Our target is an addiction module toxin of the RelE/StbE family, from Nevskiaceae, and our starting design is a nanobody.

Here is the target sequence: MKLRFTNRATRDLQRLRAFIADDNPLAARRKIDVLRRSIRTLLDQPQIGREIDQASGMRQWIAGDYVVRYFIDDQILTVNRIWHGKEERPALG

And here is the starting nanobody: QVQLQESGGGLVQAGGSLRLSCAASGRTFSIGTVGWFRQAPGKEREFVATVLLILDFTVYADFVKGRFTLSRDNAKNMVYLQMNSLKPEDTAVYYCGATDSYLLTTNPEDYGYWGQGTQVTVSS

Backbone model:
């Protein structure tokens, strides 16, 4: 299974890092480590997320404090959006 | 365009250690993934380790997990492969490759940029 982040998801990660930066450096590193482990779990169990749009096959998975929107096509798992649960939920699509 | 240059190879005894470096220059802001591959004579280029740079998310080949560690210095555009507990079967030319997208992949065909390689020779 290959892993891809869309340009929007990359910007989401940049925003997540800014959101986490309010913590002390050690706590911030631990939160990023949890995110990495969540992505590993997603790659091992790609069907773990709930399908939220049948037409696109978009799935959503709540991984602790993080929400991941993704889809799978041709053995590529594409992260479309990713945010912290305390952030405003992005629109579908 | 992106240019990659490997360094740090050499001759080492079995059980020894080496640290390989991959230096990137050019349009380095466009690099999404950097991977290490190796090629022994008569064999195909083999995946070793890769990192998705935006998240420092790493994947290792099963045969090197626990012995090799990927790290990087973002300010210097450097990616490192620390190789410990080296074995004669680790002897190969090691290449770093890069993608210009945020695609984490173990397939060498997905990498668009390559360095020239650095020789690692592990003697018994």
């Amino acid at each position: 299974m290959k892993l891809r982040f869309t340009n929007r998801a990359t910007r989401d990660l940049q925003r997540l890092r800014a959101f986490i930066a309010d913590d002390n450096p050690l706590a911030a590193r631990r939160k990023i480590d949890v995110l990495r482990r969540s992505i590993r779990t997603l790659l091992d169990q790609p069907q773990i997320g709930r399908e939220i749009d049948q037409a696109s096959g978009m799935r959503q998975w709540i991984a602790g404090d993080y929400v991941v929107r993704y889809f799978i096509d041709d053995q590529i798992l594409t992260v479309n959006r990713i945010w912290h649960g305390k952030e405003e939920r992005p629109a579908l699509g | 365009q992106v240019q990659l240059q490997e360094s740090g190879g050499g001759l080492v005894q079995a059980g020894g250690s080496l640290r390989l470096s991959c230096a990137a220059s050019g349009r380095t802001f466009s690099i999404g993934t950097v991977g290490w591959f190796r090629q022994a004579p008569g064999k195909e280029r083999e995946f070793v380790a890769t990192v998705l740079l935006i998240l420092d998310f790493t994947v290792y080949a099963d045969f090197v997990k626990g012995r090799f560690t990927l790290s990087r210095d973002n300010a210097k555009n450097m990616v490192y492969l620390q190789m410990n507990s080296l074995k004669p079967e680790d002897t190969a030319v090691y290449y770093c490759g890069a993608t210009d997208s945020y695609l984490l992949t173990t397939n060498p065909e997905d990498y668009g940029y390559w360095g020239q390689g650095t020789q690692v020779t592990v003697s018994s």

The structures and binding effects we discuss are all computed, with nothing measured at the bench. Numbering runs sequentially along each chain, without an antibody scheme.

The nanobody holds on with CDR2 and CDR3. In CDR2, Ile54, Leu55 and Phe57 lie against the target's helices, and Leu52 touches the target's Phe5. Backbone hydrogen bonds link Ile54, Leu55 and Thr58 to the target's Arg17, Arg36 and Arg40, respectively.

CDR3 runs along the target's N-terminal strand, where Tyr102 and Leu104 pair backbone to backbone with the target's Phe5 and Leu3. The binder's Leu103 and Thr105 rest against the target's Lys2, with which Asp110 forms a salt bridge. This design is the current lead as we begin.

## Trial 1: Position 103

L103V is predicted to be neutral. Leucine in this CDR3 position touches the target's Lys2, and the shorter valine keeps that contact and adds Arg4. Over in CDR2, Ile54 loses touch with the target's Thr10, at no apparent net cost. The current lead stays.

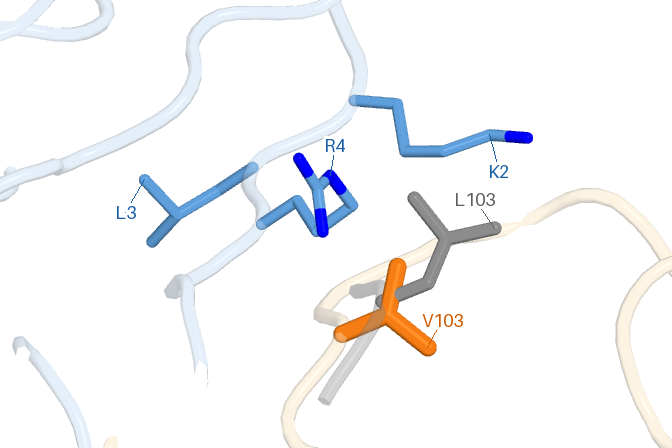
L103V beside the target's Lys2, Leu3 and Arg4, with the old side chain gray, the new one orange and target residues blue. Here and below, any dashes link polar atoms that lie close in one sampled model; the text follows the consensus of the predictions, so the two can differ.

## Trial 2: Position 104

With L104F, predicted affinity falls. Phenylalanine keeps the leucine's packing and backbone bond with the target's Leu3, but the binder's Tyr102 loses its backbone bond to Phe5, and Ile54 leaves Thr10. The bulkier ring may disturb the neighboring strand pairing, and we keep leucine.

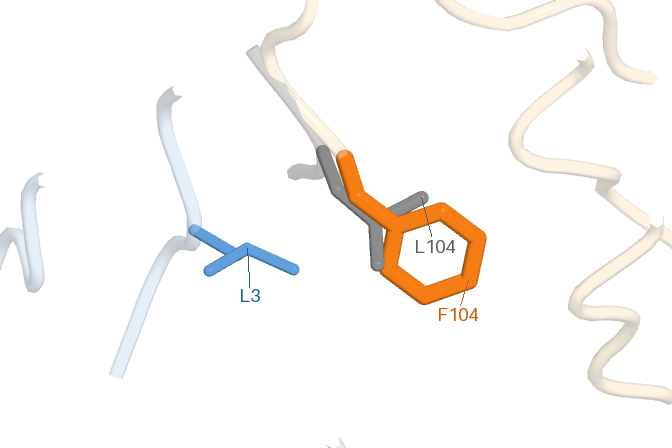
L104F next to the target's Leu3.

## Trial 3: Positions 55, 102 and 110

L55T+Y102L+D110S is strongly disfavored by the calculation. The original residues supply packing on the target's Leu35 and Arg36, packing on Phe5 and Thr10, and the salt bridge to Lys2, respectively. The variant cannot be placed reliably on the target, so we reject it without knowing which substitution matters most.

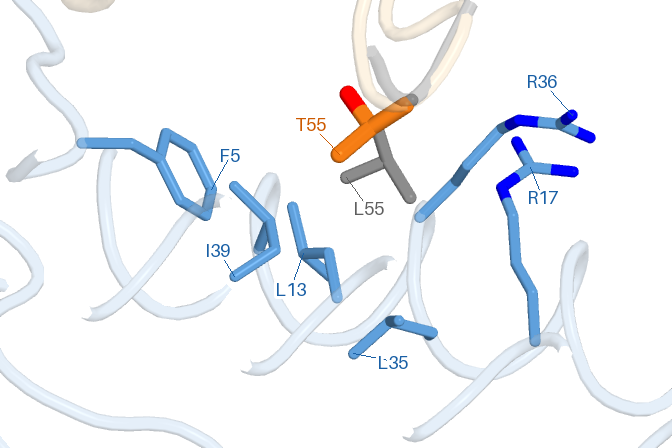
L55T, overlaid on the earlier design's pose, near the target's Leu13, Leu35 and Arg36.

## Trial 4: Position 105

T105Q is predicted to be deleterious. Threonine rests against the target's Lys2, whereas the longer, more flexible glutamine finds no lasting partner. The binder's Leu103 also shifts from Lys2 to Arg4, and Tyr102 loses its backbone bond to Phe5. Compact threonine may help seat CDR3, and it stays.

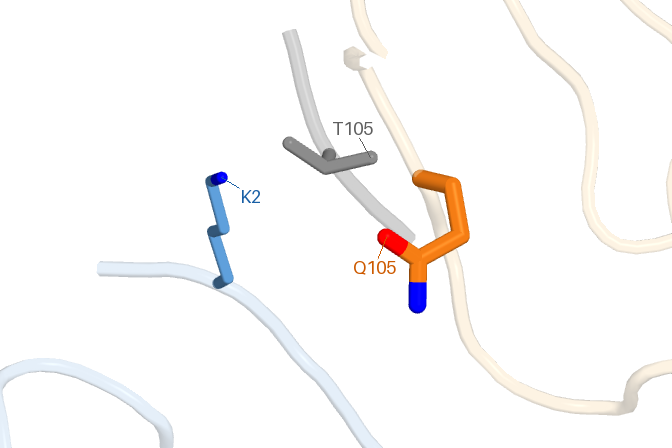
T105Q and the target's Lys2.

## Trial 5: Position 110

Predicted affinity falls sharply with D110S alone. Serine is short and uncharged, so it cannot replace the aspartate's salt bridge to the target's Lys2, and no dependable binding geometry emerges. This substitution could by itself account for the result of trial 3. We retain aspartate.

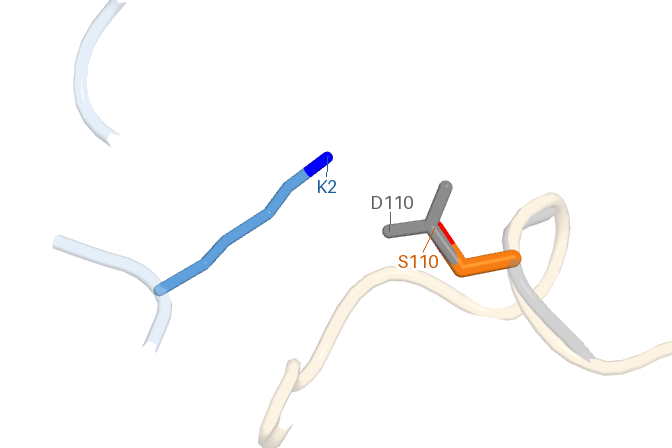
D110S, superimposed on the earlier design's pose, with the target's Lys2.

## Trial 6: Position 103

The calculation disfavors L103Q. Where leucine lies against the target's Lys2, glutamine lies against Arg4, and the salt bridge from the binder's Asp110 to Lys2 disappears. A nonpolar neighbor may help hold the lysine in position for that bridge. The current lead is unchanged.

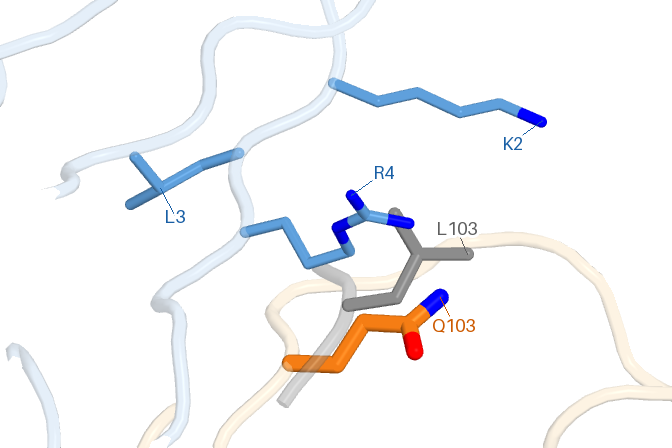
L103Q alongside the target's Lys2, Leu3 and Arg4.

## Trial 7: Position 110

D110Y is predicted to be highly deleterious. A large, neutral ring replaces the carboxylate that pairs with the target's Lys2, and the complex becomes too uncertain to read. Since serine and tyrosine differ so much in size, the missing negative charge is the likely common cause. Aspartate remains.

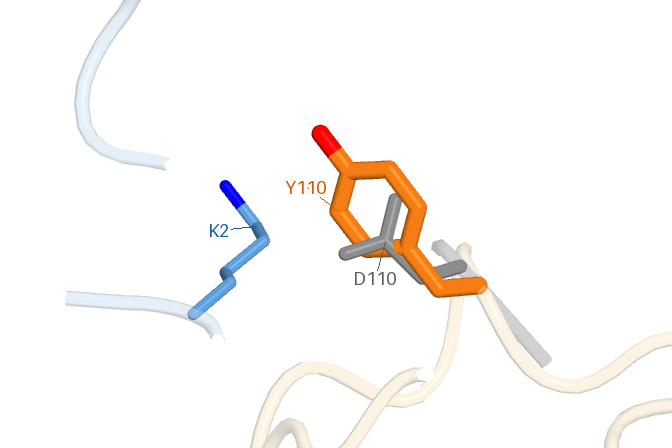
L-tyrosine replacing aspartate in D110Y, with the target's Lys2.

## Trial 8: Position 103

For L103A, predicted affinity falls. Alanine gives up the leucine's contact with the target's Lys2 and only grazes Leu3 and Arg4. The binder's Tyr102 gains a hydrogen bond to Gln14 but loses its backbone bond to Phe5. A methyl group seems too small to support this stretch, so we keep leucine.

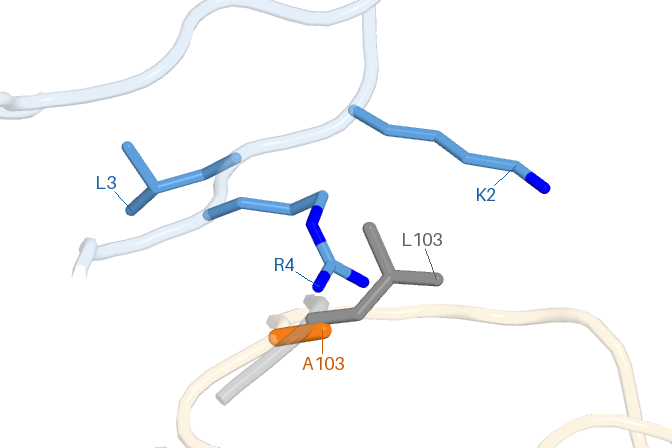
L103A with the target's Lys2, Leu3 and Arg4.

## Trial 9: Position 104

L104R is heavily disfavored by the calculation. Leucine offers a nonpolar surface to the target's Leu3 while pairing with its backbone; with arginine, there is no trustworthy placement to inspect. A long, positive side chain probably suits neither that nonpolar spot nor a target face already rich in positive charge. We discard it.

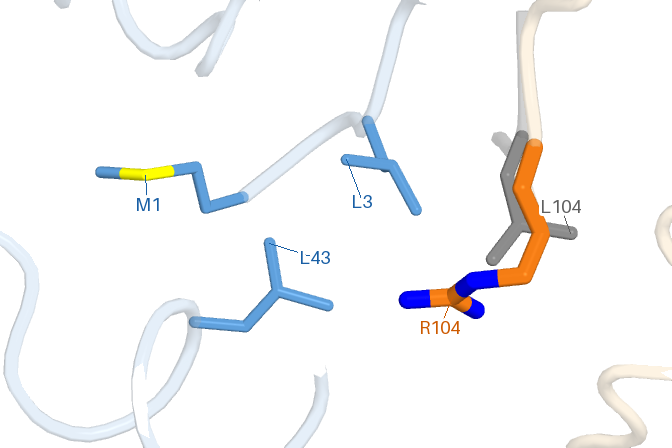
L104R near the target's Met1, Leu3 and Leu43.

## Trial 10: Position 55

L55Q brings a large fall in predicted affinity. This CDR2 leucine lies on the target's Leu35 and Arg36, with a backbone hydrogen bond to the latter, and the glutamine variant has no well-defined position on the target. A polar amide is plausibly a poor substitute on that hydrophobic patch. Leucine stays.

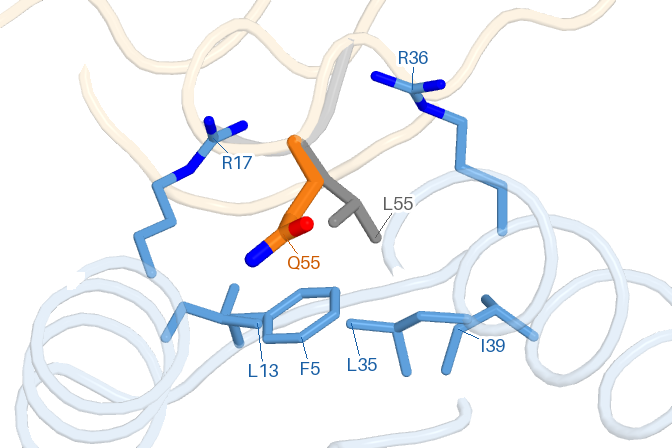
L55Q, placed on the earlier design's pose, among the target's Leu13, Leu35, Arg36 and Ile39.

## Trial 11: Position 101

S101E is favored by the calculation. Serine in this CDR3 position has no consistent partner, while glutamate just brushes the target's Arg4, and the binder's Leu103 now reaches Arg4 as well as Lys2. No new salt bridge appears, but a negative charge near these basic residues may attract them from a distance. This variant becomes the current lead.

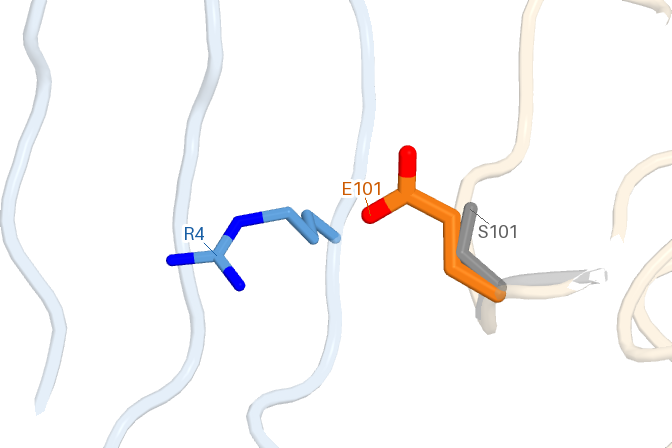
S101E and the target's Arg4.

## Trial 12: Position 103

On that background, L103I is predicted to be deleterious. Leucine spans the target's Lys2 and Arg4, but isoleucine, which branches closer to the backbone, keeps only Arg4. Glutamine and alanine also let go of Lys2, while the neutral valine holds it, so that contact may be what counts. We stay with the current lead.

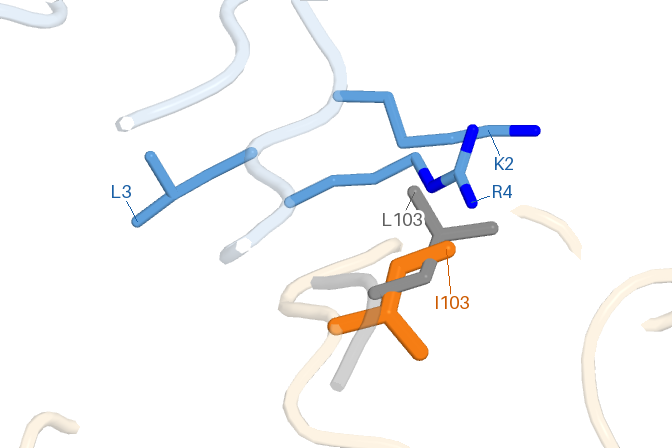
L103I beside the target's Lys2, Leu3 and Arg4.

## Trial 13: Position 52

Predicted affinity falls with L52I. Like leucine, isoleucine touches the target's Phe5, and it adds Leu3. The binder's Leu55 also gains Phe5, while Leu103 loses Arg4. These contacts do not clearly explain the decline, and they remind us that added packing is no guarantee. We keep Leu52.

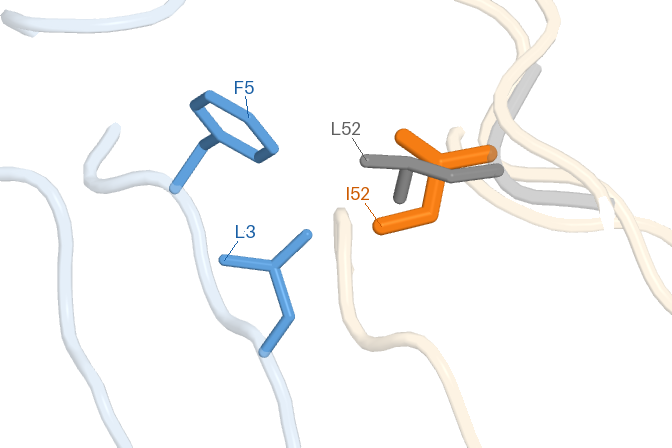
L52I with the target's Leu3 and Phe5.

## Trial 14: Positions 57, 58 and 103

F57R+T58N+L103I is strongly disfavored by the calculation. In the current lead, Phe57 covers the target's Arg36, Ile39, Arg40 and Leu43, Thr58 has a backbone bond to Arg40, and Leu103 spans Lys2 and Arg4. The variant yields no reliable complex. An arginine placed among arginines is a natural suspect, but the substitutions are not separated here, and none is kept.

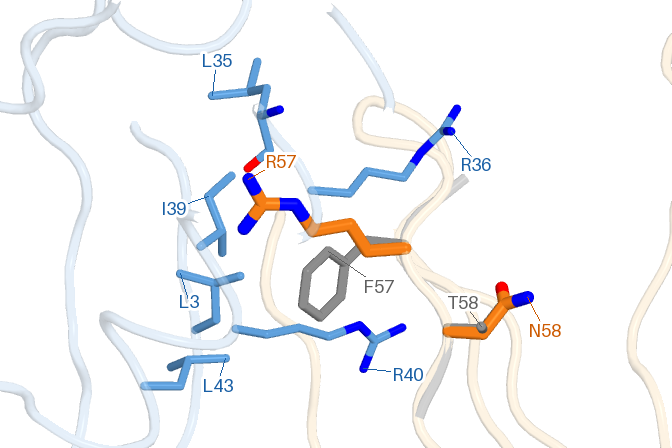
F57R+T58N, laid over the earlier design's pose, near the target's Arg36, Ile39, Arg40 and Leu43.

## Trial 15: Position 57

F57M leaves predicted affinity essentially unchanged. Methionine preserves the ring's contacts with the target's Arg36, Ile39 and Arg40 and trades Leu43 for Leu3, while the binder's Asp56 gains a backbone hydrogen bond to Arg36. Nonpolar bulk appears to be enough here, aromatic or not. With nothing gained, Phe57 remains.

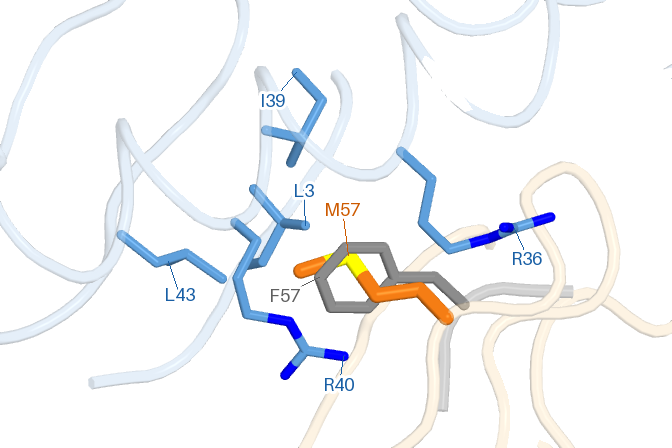
F57M among the target's Leu3, Arg36, Ile39, Arg40 and Leu43.

## Trial 16: Positions 55, 56 and 102

L55M+D56Q+Y102G is predicted to be very deleterious. At 55, methionine keeps the target's Leu35 and the bond to Arg36, gives up Leu13, and adds packing on Phe5, Arg36 and Ile39. Gln56 only skims Arg36, as aspartate does, but lacks the complementary charge. Gly102 retains the backbone bond to Phe5 but loses the tyrosine's contact with Thr10, and the binder's Leu103 leaves Arg4.

Lost charge or a more flexible CDR3 could each contribute, and we cannot apportion the effect. The current lead stands.

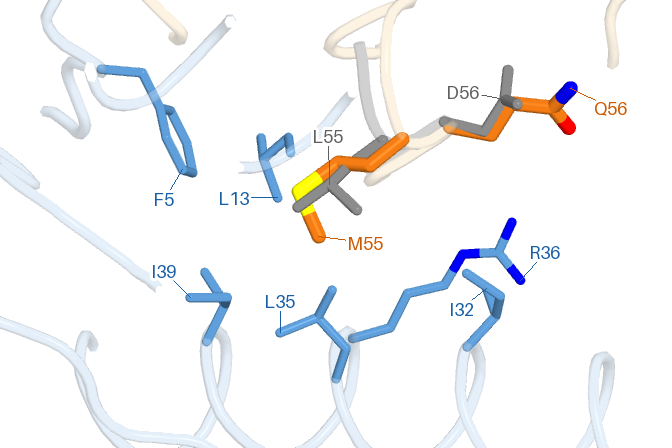
L55M+D56Q near the target's Phe5, Leu13, Leu35, Arg36 and Ile39.

## Trial 17: Positions 102, 104 and 105

With Y102Q+L104W+T105Y, predicted affinity falls steeply. The original residues line the target's strand at Phe5, Leu3 and Lys2, and their replacements leave the binding arrangement unresolved. Crowding would fit the earlier results with longer side chains at 104 and 105, though no substitution is isolated. We set the variant aside.

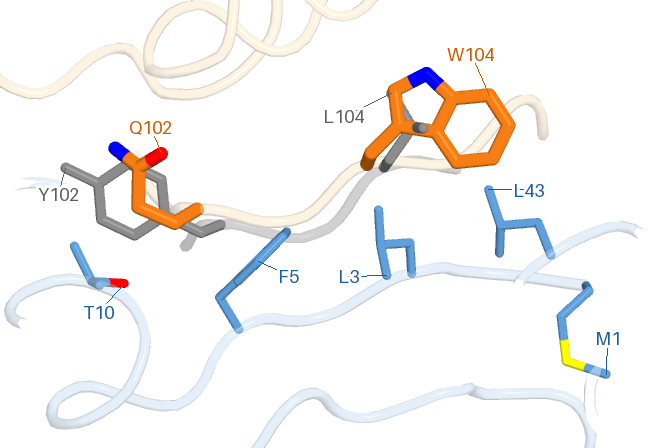
Y102Q+L104W with the target's Leu3, Phe5, Thr10 and Leu43.

## Trial 18: Position 102

Y102V is predicted to be beneficial. In the current lead, tyrosine bonds to the backbone of the target's Phe5 and leans on Thr10. Valine keeps the bond and packs against Phe5 instead, and the binder's Leu55 joins it there. Valine's preference for strands and its compact nonpolar shape may both help. This becomes the current lead, carrying S101E with it.

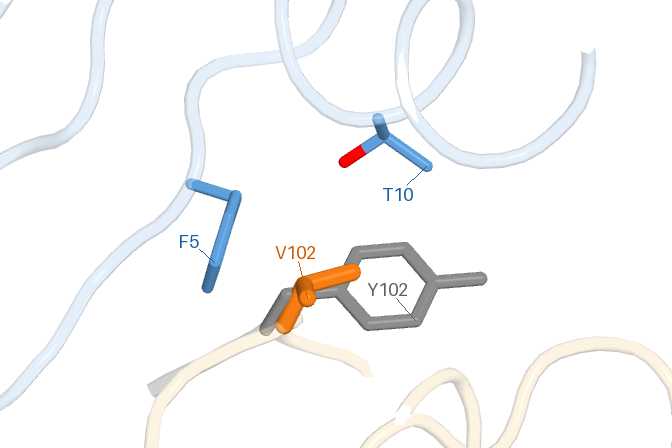
Y102V next to the target's Phe5 and Thr10.

## Trial 19: Positions 29, 103 and 104

For F29S+L103I+L104V, predicted affinity rises. Position 29, in CDR1, has no stable target contact before or after. Ile103 keeps the leucine's contacts with the target's Lys2 and Arg4, and Val104 keeps the backbone bond to Leu3 while giving up the packing. Elsewhere in the binder, Val102 gains Thr10, Ile54 gains Gln14, and Leu55 leaves Phe5.

Unlike in trial 12, isoleucine holds Lys2, so its effect may depend on its neighbors. A run of beta-branched residues could favor strand pairing, but no single substitution can take the credit. All are carried forward.

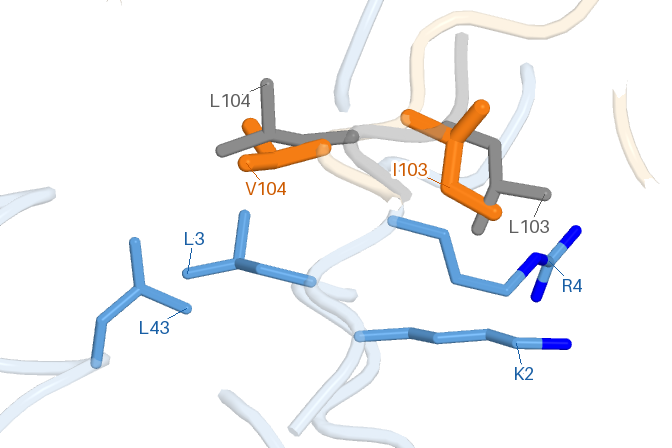
L103I+L104V with the target's Lys2, Leu3, Arg4 and Leu43.

## The resulting design

The best design overall is F29S+S101E+Y102V+L103I+L104V, whose predicted affinity is far above that of the start.

Here is its sequence: QVQLQESGGGLVQAGGSLRLSCAASGRTSSIGTVGWFRQAPGKEREFVATVLLILDFTVYADFVKGRFTLSRDNAKNMVYLQMNSLKPEDTAVYYCGATDEVIVTTNPEDYGYWGQGTQVTVSS

Its interface is modelled with confidence. CDR3 still pairs with the target's strand, and in CDR2 the unchanged Asp56 now forms a salt bridge and a backbone hydrogen bond with the target's Arg36.

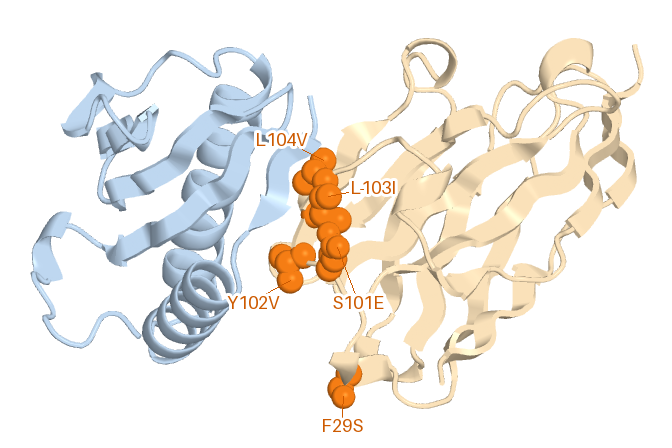
The whole final complex, with the target pale blue, the binder pale orange and side chains that differ from the start as orange spheres.

## What this target wants

Along the target's strand, the predictions favor a binder that pairs with the backbones of Phe5 and Leu3 through positions 102 and 104, with compact nonpolar side chains there. Valine helps at 102 on its own, whereas at 104 it is supported only in combination. The binder's position 103 does best with an aliphatic residue that stays against the target's Lys2, backed by threonine at 105. Aspartate at 110 is favored for its salt bridge to that lysine, and glutamate at 101 near Arg4.

Against the helices, the predictions favor keeping the binder's Ile54 and Leu55, with a large nonpolar residue, phenylalanine or methionine, at 57, and Leu52 nearby on the target's Phe5. The best design also retains backbone hydrogen bonds from CDR2 to the target's Arg17, Arg36 and Arg40.

They argue against removing the binder's charge at 110, placing a polar residue such as glutamine at 55, 103 or 105, shrinking 103 to alanine, branching 52 to isoleucine, or putting a bulky or positive side chain at 104.